The target was small ribosomal subunit protein bS20 from Planctomycetota bacterium.

Target sequence: MANSLQAKKRIRQNEKSRLRNKGAKSEIKTLTKKFHSMVESQDKAGAESAFQELSSCLDKAAKNNLYHRNNIARQKSTIAGLLAGLNG

Starting binder, a 65-residue minibinder: SEEEEREERIEELIERLEMVKEEYKMLLEFFARNPKIAKSPRVKKIMKMYEKEIMELKKELEELQ

Computed backbone of the complex, before any changes:
């Protein structure tokens, strides 16, 4: 009986997490495309601004446990590497 | 239970694999448009990291299913 109540609570929490994850996934995708576009056009100021915005979004996703920290850490390392290549 | 833990692990791995595959797809599209960037040693190391993680996640999923 106690496990059944915990299972129902877990189901409700999973539904809320799924909806937040979908919204965060869409925002991360949009910001990633913006960052790639700025790097592609060699707009250093725009790329740095987009990097900050995307990094903040990734930090928020990690803080809210929306994604595994390994996924977030990898993506942050990737965008930092791309920015460094532009400034380089 | 062990079965519940196994099912939770499978769900976790599916979500991680989905995210890393989406990231990898976006990078491939970006590099296709930007071949000079794609040739750098830094980018090659990054792409190998993604390929390794995808392979490892798929292998773990196959072992659990």
């Amino acid at each position: 009986m106690a496990n059944s109540l915990q299972a129902k609570k877990r189901i409700r929490q999973n539904e809320k997490s799924r909806l937040r994850n979908k919204g965060a996934k869409s925002e991360i995708k949009t910001l990633t495309k913006k960052f790639h576009s700025m790097v592609e056009s060699q707009d250093k100021a725009g790329a740095e601004s987009a990097f900050q915005e995307l990094s903040s979004c990734l930090d928020k996703a990690a803080k809210n446990n929306l994604y595994h920290r390994n996924n977030i850490a990898r993506q942050k390392s990737t965008i930092a590497g791309l920015l460094a290549g532009l400034n380089g | 239970s062990e079965e519940e833990e196994r099912e939770e692990r499978i769900e976790e791995l599916i979500e991680r694999l989905e995210m890393v595959k989406e990231e990898y797809k976006m990078l491939l599209e970006f590099f296709a448009r930007n071949p000079k960037i794609a040739k750098s040693p830094r980018v090659k190391k990054i792409m190998k990291m993604y390929e390794k993680e995808i392979m490892e996640l798929k292998k773990e999923l196959e072992e659990l299913q």

All structures and outcomes here came from computed predictions, not from measurements.

With E53L engineered into the starting binder, which served as the first reference, the target was predicted to find it a looser partner. E53, on the binder's helix 3, had formed a salt bridge with target R74. Leucine still lay against that arginine but could not pair with its charge, and binder Y50 lost its hydrogen bond to target T78. Nonpolar contact alone seemed a poor substitute for the acid.

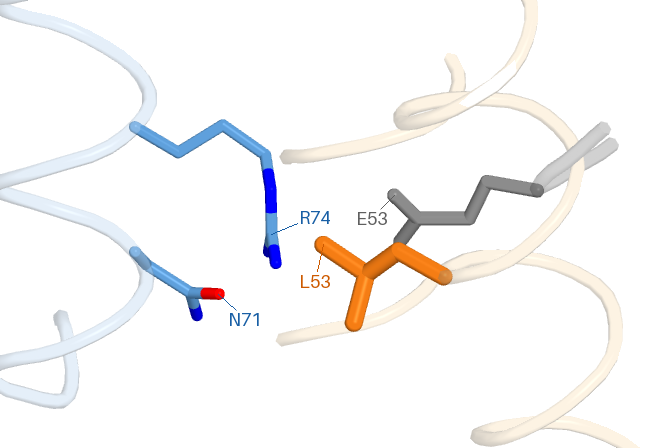
E53L beside target N71 and R74, with the old side chain in gray, the new one in orange and target residues in blue. Here and below, any dashes link polar atoms that lie close in one sampled model; a bond that most other predictions lack is treated as absent in the text.

The takeaway for E23R was that predicted binding deteriorated. On helix 1, E23 had made a second salt bridge to target R74. Arginine hydrogen-bonded to target Q75 instead, and binder E12 came away from target H68. Replacing a partner of R74 with a like charge probably caused the setback.

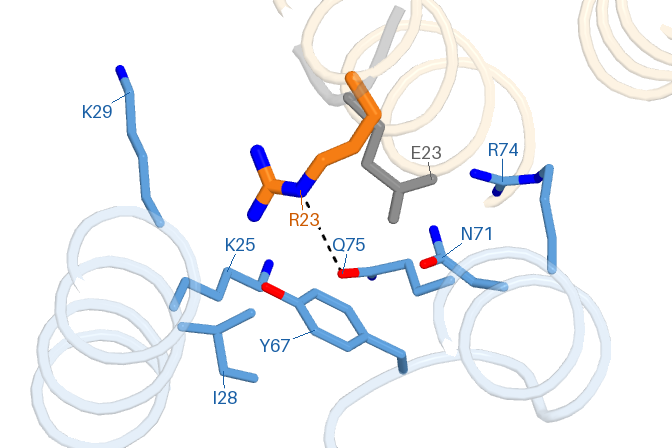
E23R with nearby target residues, including N71, R74 and Q75.

Variant N34F was predicted to be affinity-lowering. This binder loop position rested against target E40 with either side chain, so the contacts did not explain the decline.

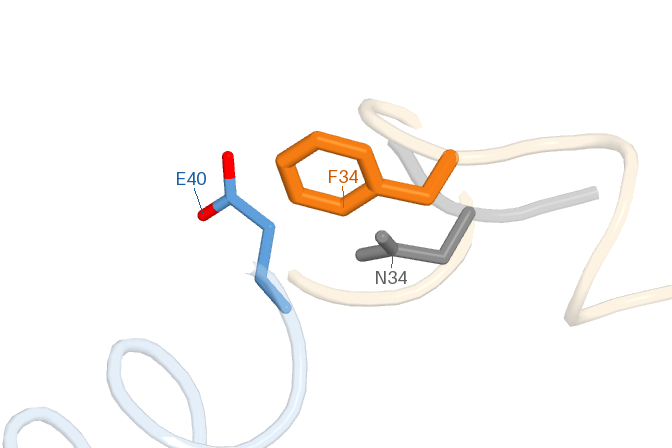
N34F next to target E40.

For this binder, M19A helped predicted binding, and the design became the reference. The helix 1 methionine had touched target Y67 and N71, whereas alanine reached only Y67. Elsewhere, binder E23 gained a hydrogen bond to target Q75, and binder R42 gained contact with target A84. The smaller side chain may have let the helices settle together more comfortably.

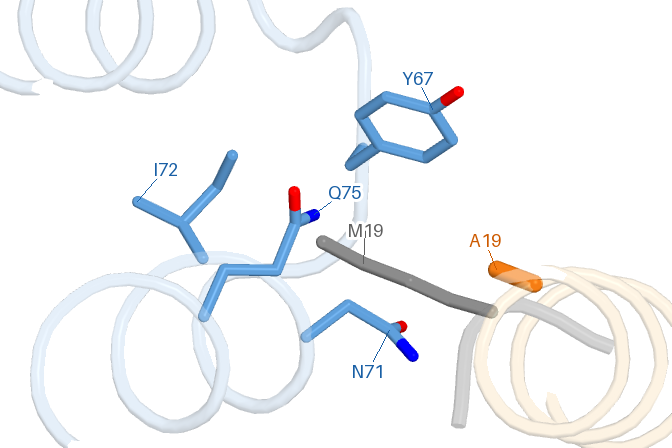
M19A among target Y67, N71, I72 and Q75.

When E8Y/V20A/L27Q was made in the new reference, predicted binding went down. On helix 1, V20 had leaned on target R74, but alanine only grazed target N71. Q27 kept the leucine's contact with target T78 and added a hydrogen bond to target H36, while Y8 scarcely reached target R10. Lost nonpolar packing may have outweighed the new bond, though no single mutation could be blamed.

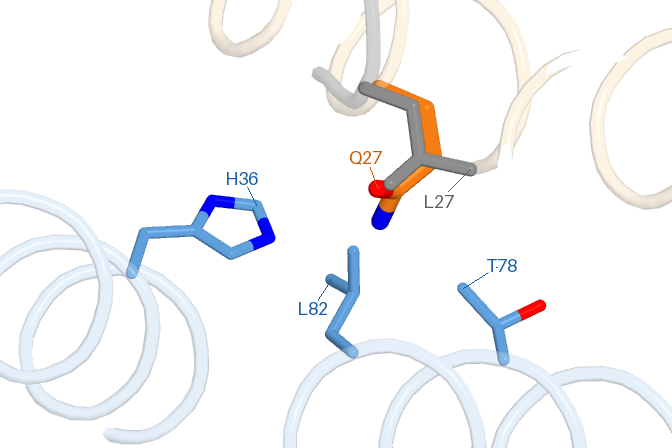
L27Q with target H36, T78 and L82.

In the E23D variant, modelled recognition of the target was about equal to that of the reference, and the mutation was not kept. The shorter acid preserved both the salt bridge to target R74 and the hydrogen bond to target Q75, suggesting that side-chain length had some latitude here.

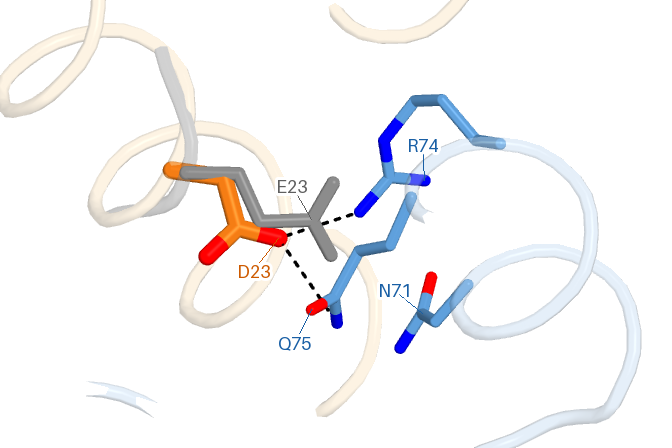
E23D alongside target N71, R74 and Q75.

Once R16Q/A19M/M26L was introduced, the binder was expected to be a looser partner. Q16 hardly touched target H68 and lacked the backbone hydrogen bond that R16 had made with target N71. L26 held target T32 and K33 but not K29, and the restored M19 met target K25 and Y67. Binder E12 also lost target H68. Undoing the helpful alanine plausibly contributed, along with the thinner contacts on either side.

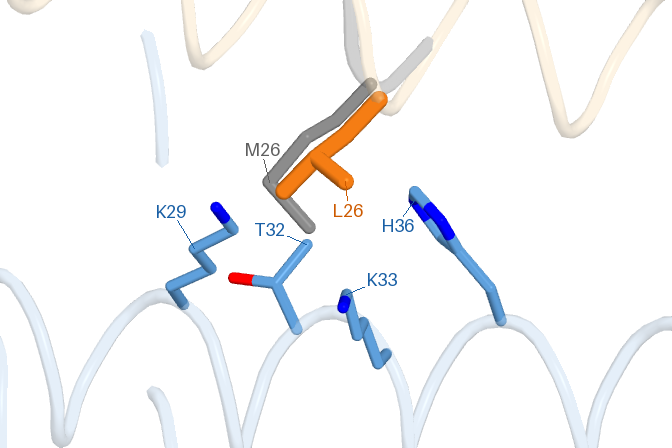
M26L facing target K29, T32, K33 and H36.

For E15M/V20P/F31L, the upshot was a deterioration in computed binding. Position 15 stayed off the target, and L31 gave up the phenylalanine's faint touch on target L82. P20 still met target R74, but proline lacks the backbone NH that a helix relies on. A distorted helix 1 could explain why binder E12 and R16 lost contacts, although the proline was not tested alone.

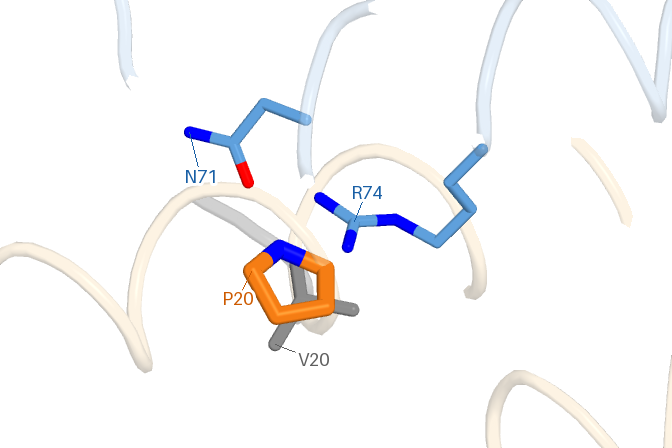
V20P near target N71 and R74.

Variant Y50F was classed as affinity-preserving in the prediction, and the reference stayed unchanged. The helix 3 ring still sat against target R74 and T78, while the hydrogen bond to T78 disappeared with the hydroxyl. That bond therefore appeared dispensable.

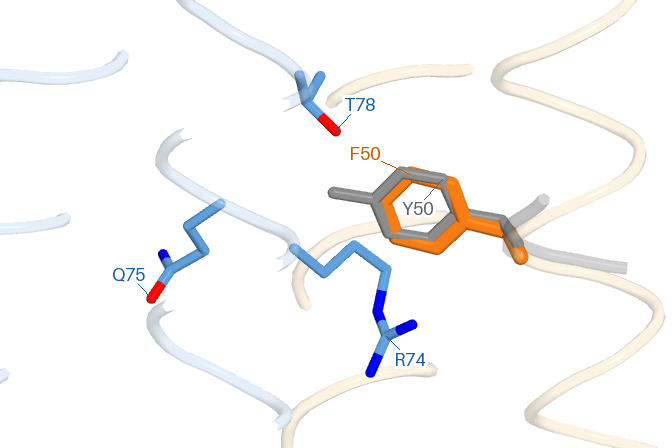
Y50F with target R74, Q75 and T78.

In this binder, E15Q/R33E/R42T greatly hindered predicted binding. Position 15 again made no lasting contact. R33E broke the salt bridge to target E40, replacing its partner with a like charge, and T42 on helix 3 lost the arginine's hold on target G81, A84 and G85. The binder shifted, and its E22 and E23 lost their salt bridges to target K29 and R74. Either arginine, or both, may have helped hold it in place.

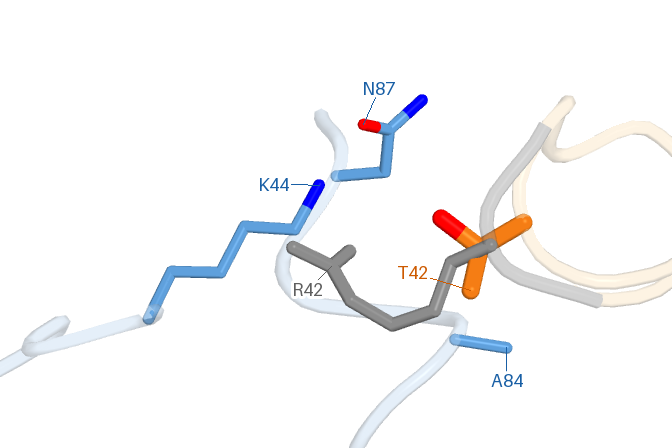
R42T with target K44, A84 and N87, the old binder laid onto the new pose.

Making E8R/F30Y/R42M sent predicted binding sharply down. R8 did not engage the target. F30 on helix 1 had nestled among target H36, V39, E40 and L82, but tyrosine kept only H36 and L82. M42 touched target G81 and L82, leaving A84 and G85. The added hydroxyl may have suited the partly nonpolar patch poorly, but its effect could not be separated from the loss of R42.

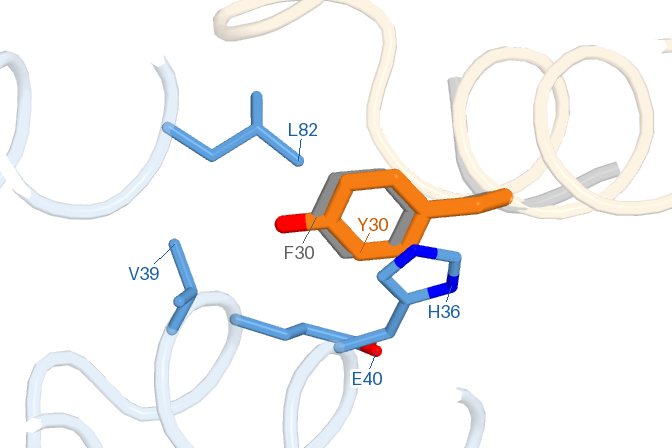
F30Y among target H36, V39, E40 and L82.

In the E53W variant, predicted recognition was far poorer than in the reference. Tryptophan lay against target N71 and R74 without the salt bridge, while binder E12 lost target H68 and binder R16 lost its bond to target N71. As with leucine, the missing charge was a likely cost, and the bulky ring may also have disturbed helix 1.

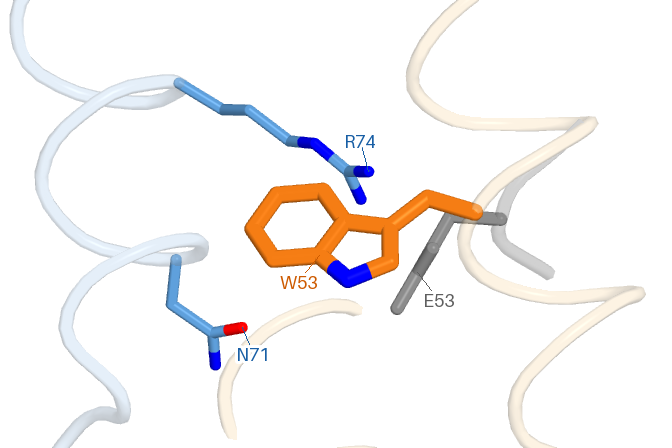
E53W beside target N71 and R74.

With E23L/L27F/M49L built in, the target was predicted to find the binder an essentially unchanged partner, and the reference was retained. L23 left target R74 and Q75 for Y67, F27 moved from target T78 to H36, Q75 and I79, and L49 stayed on target R74. The binder repositioned, releasing target H68 while its E8 paired with target R10 and its E15 bonded to target N21. These new contacts apparently offset the loss of the acid at 23.

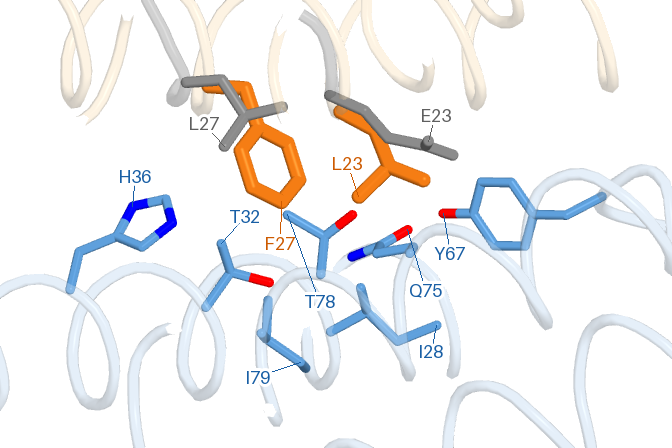
E23L and L27F with target residues including H36, Y67, Q75, T78 and I79.

The takeaway for E11A/S40Q/M49R was that predicted binding improved, making this design the reference. Position 11 stayed clear of the target, and Q40, in a loop, just brushed target G85. R49 on helix 3 lay against target R74 as methionine had done. Arginines can stack despite their like charges, but the contacts gave no clear reason for the gain and singled out no mutation.

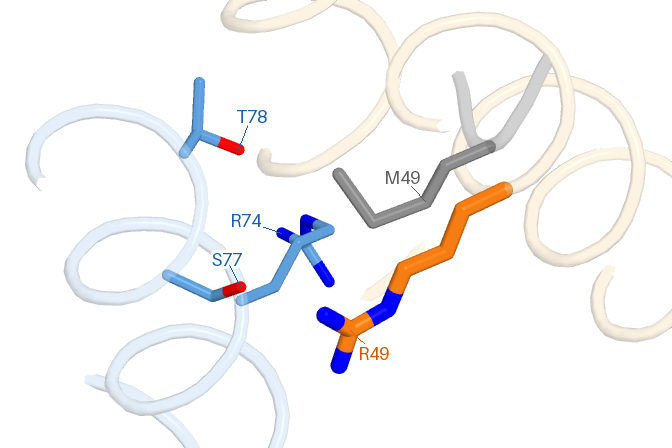
M49R near target R74, S77 and T78.

Variant K45R was computed to be affinity-preserving and was not carried forward. Neither side chain at this helix 3 position held on to the target, and the positive charge was conserved.

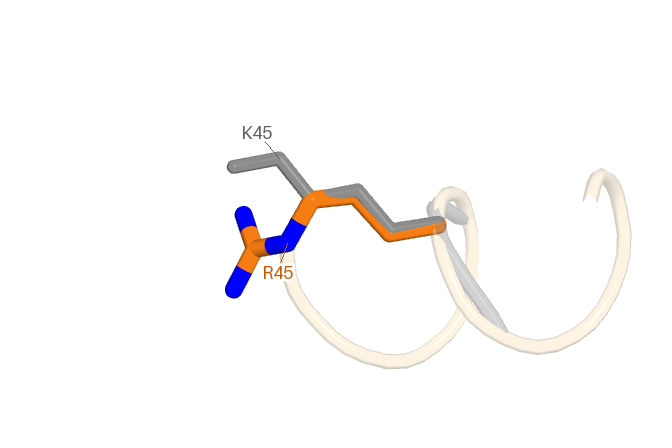
K45R, with no target residue close enough to be drawn.

For this binder, R16Q/K52E/M55A hindered modelled binding. Q16 still touched target H68, but binder E12 lost both its hydrogen bond and its packing there, as in the earlier design containing R16Q. R16 may have helped position E12. Positions 52 and 55 on helix 3 made no stable target contact, though indirect effects remained possible.

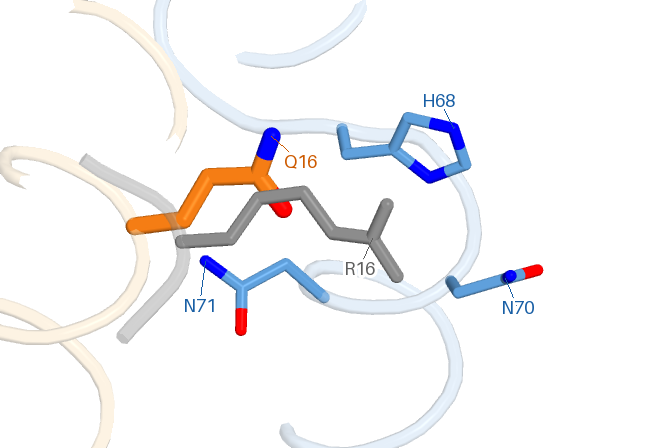
R16Q with target H68, N70 and N71.

When E7L/E12R/F30D was made, predicted binding fell steeply, and the binder could not be placed reliably on the target. In the reference, E7 had been free, E12 had bonded to target H68, and F30 had covered the patch around target V39 and L82. Putting a small acid against those nonpolar residues was a plausible cause, as was reversing the charge at 12.

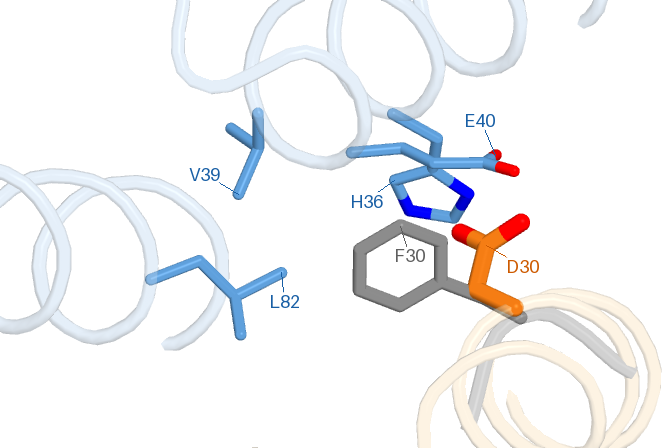
F30D laid onto the earlier design's pose, with target H36, V39, E40 and L82.

The best design overall carried E11A/M19A/S40Q/M49R. It was predicted to bind better than the starting binder, with a confidently modelled interface.

Final sequence: SEEEEREERIAELIERLEAVKEEYKMLLEFFARNPKIAKQPRVKKIMKRYEKEIMELKKELEELQ

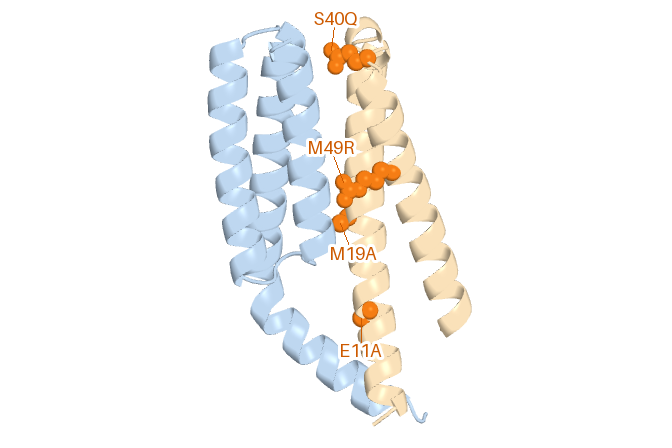
The whole final complex, with the target in pale blue, the binder in pale orange and side chains that differ from the start as orange spheres.

The predictions favored a binder that surrounded target R74, with acids at binder positions 53 and 23 and packing from V20, R49 and an aromatic ring at 50. Either acid served at 23, and either tyrosine or phenylalanine at 50. Alanine was preferred to methionine at 19. Along helix 1, the best design kept E12 and R16 on target H68, E22 paired with target K29, and nonpolar M26 and L27 against target T32 and T78, respectively. Farther along, F30 covered target V39 and L82, R33 paired with target E40, and R42 lay across target G81, A84 and G85. Support for those three binder residues came only from combined mutations.

The predictions disfavored leucine or tryptophan at 53, arginine at 23 and phenylalanine at 34. They also went against combinations that replaced R16 or V20, and strongly against those that replaced F30 or R42. Removing the acid at 23 was tolerated only alongside other mutations and a shifted pose, and it brought no predicted gain.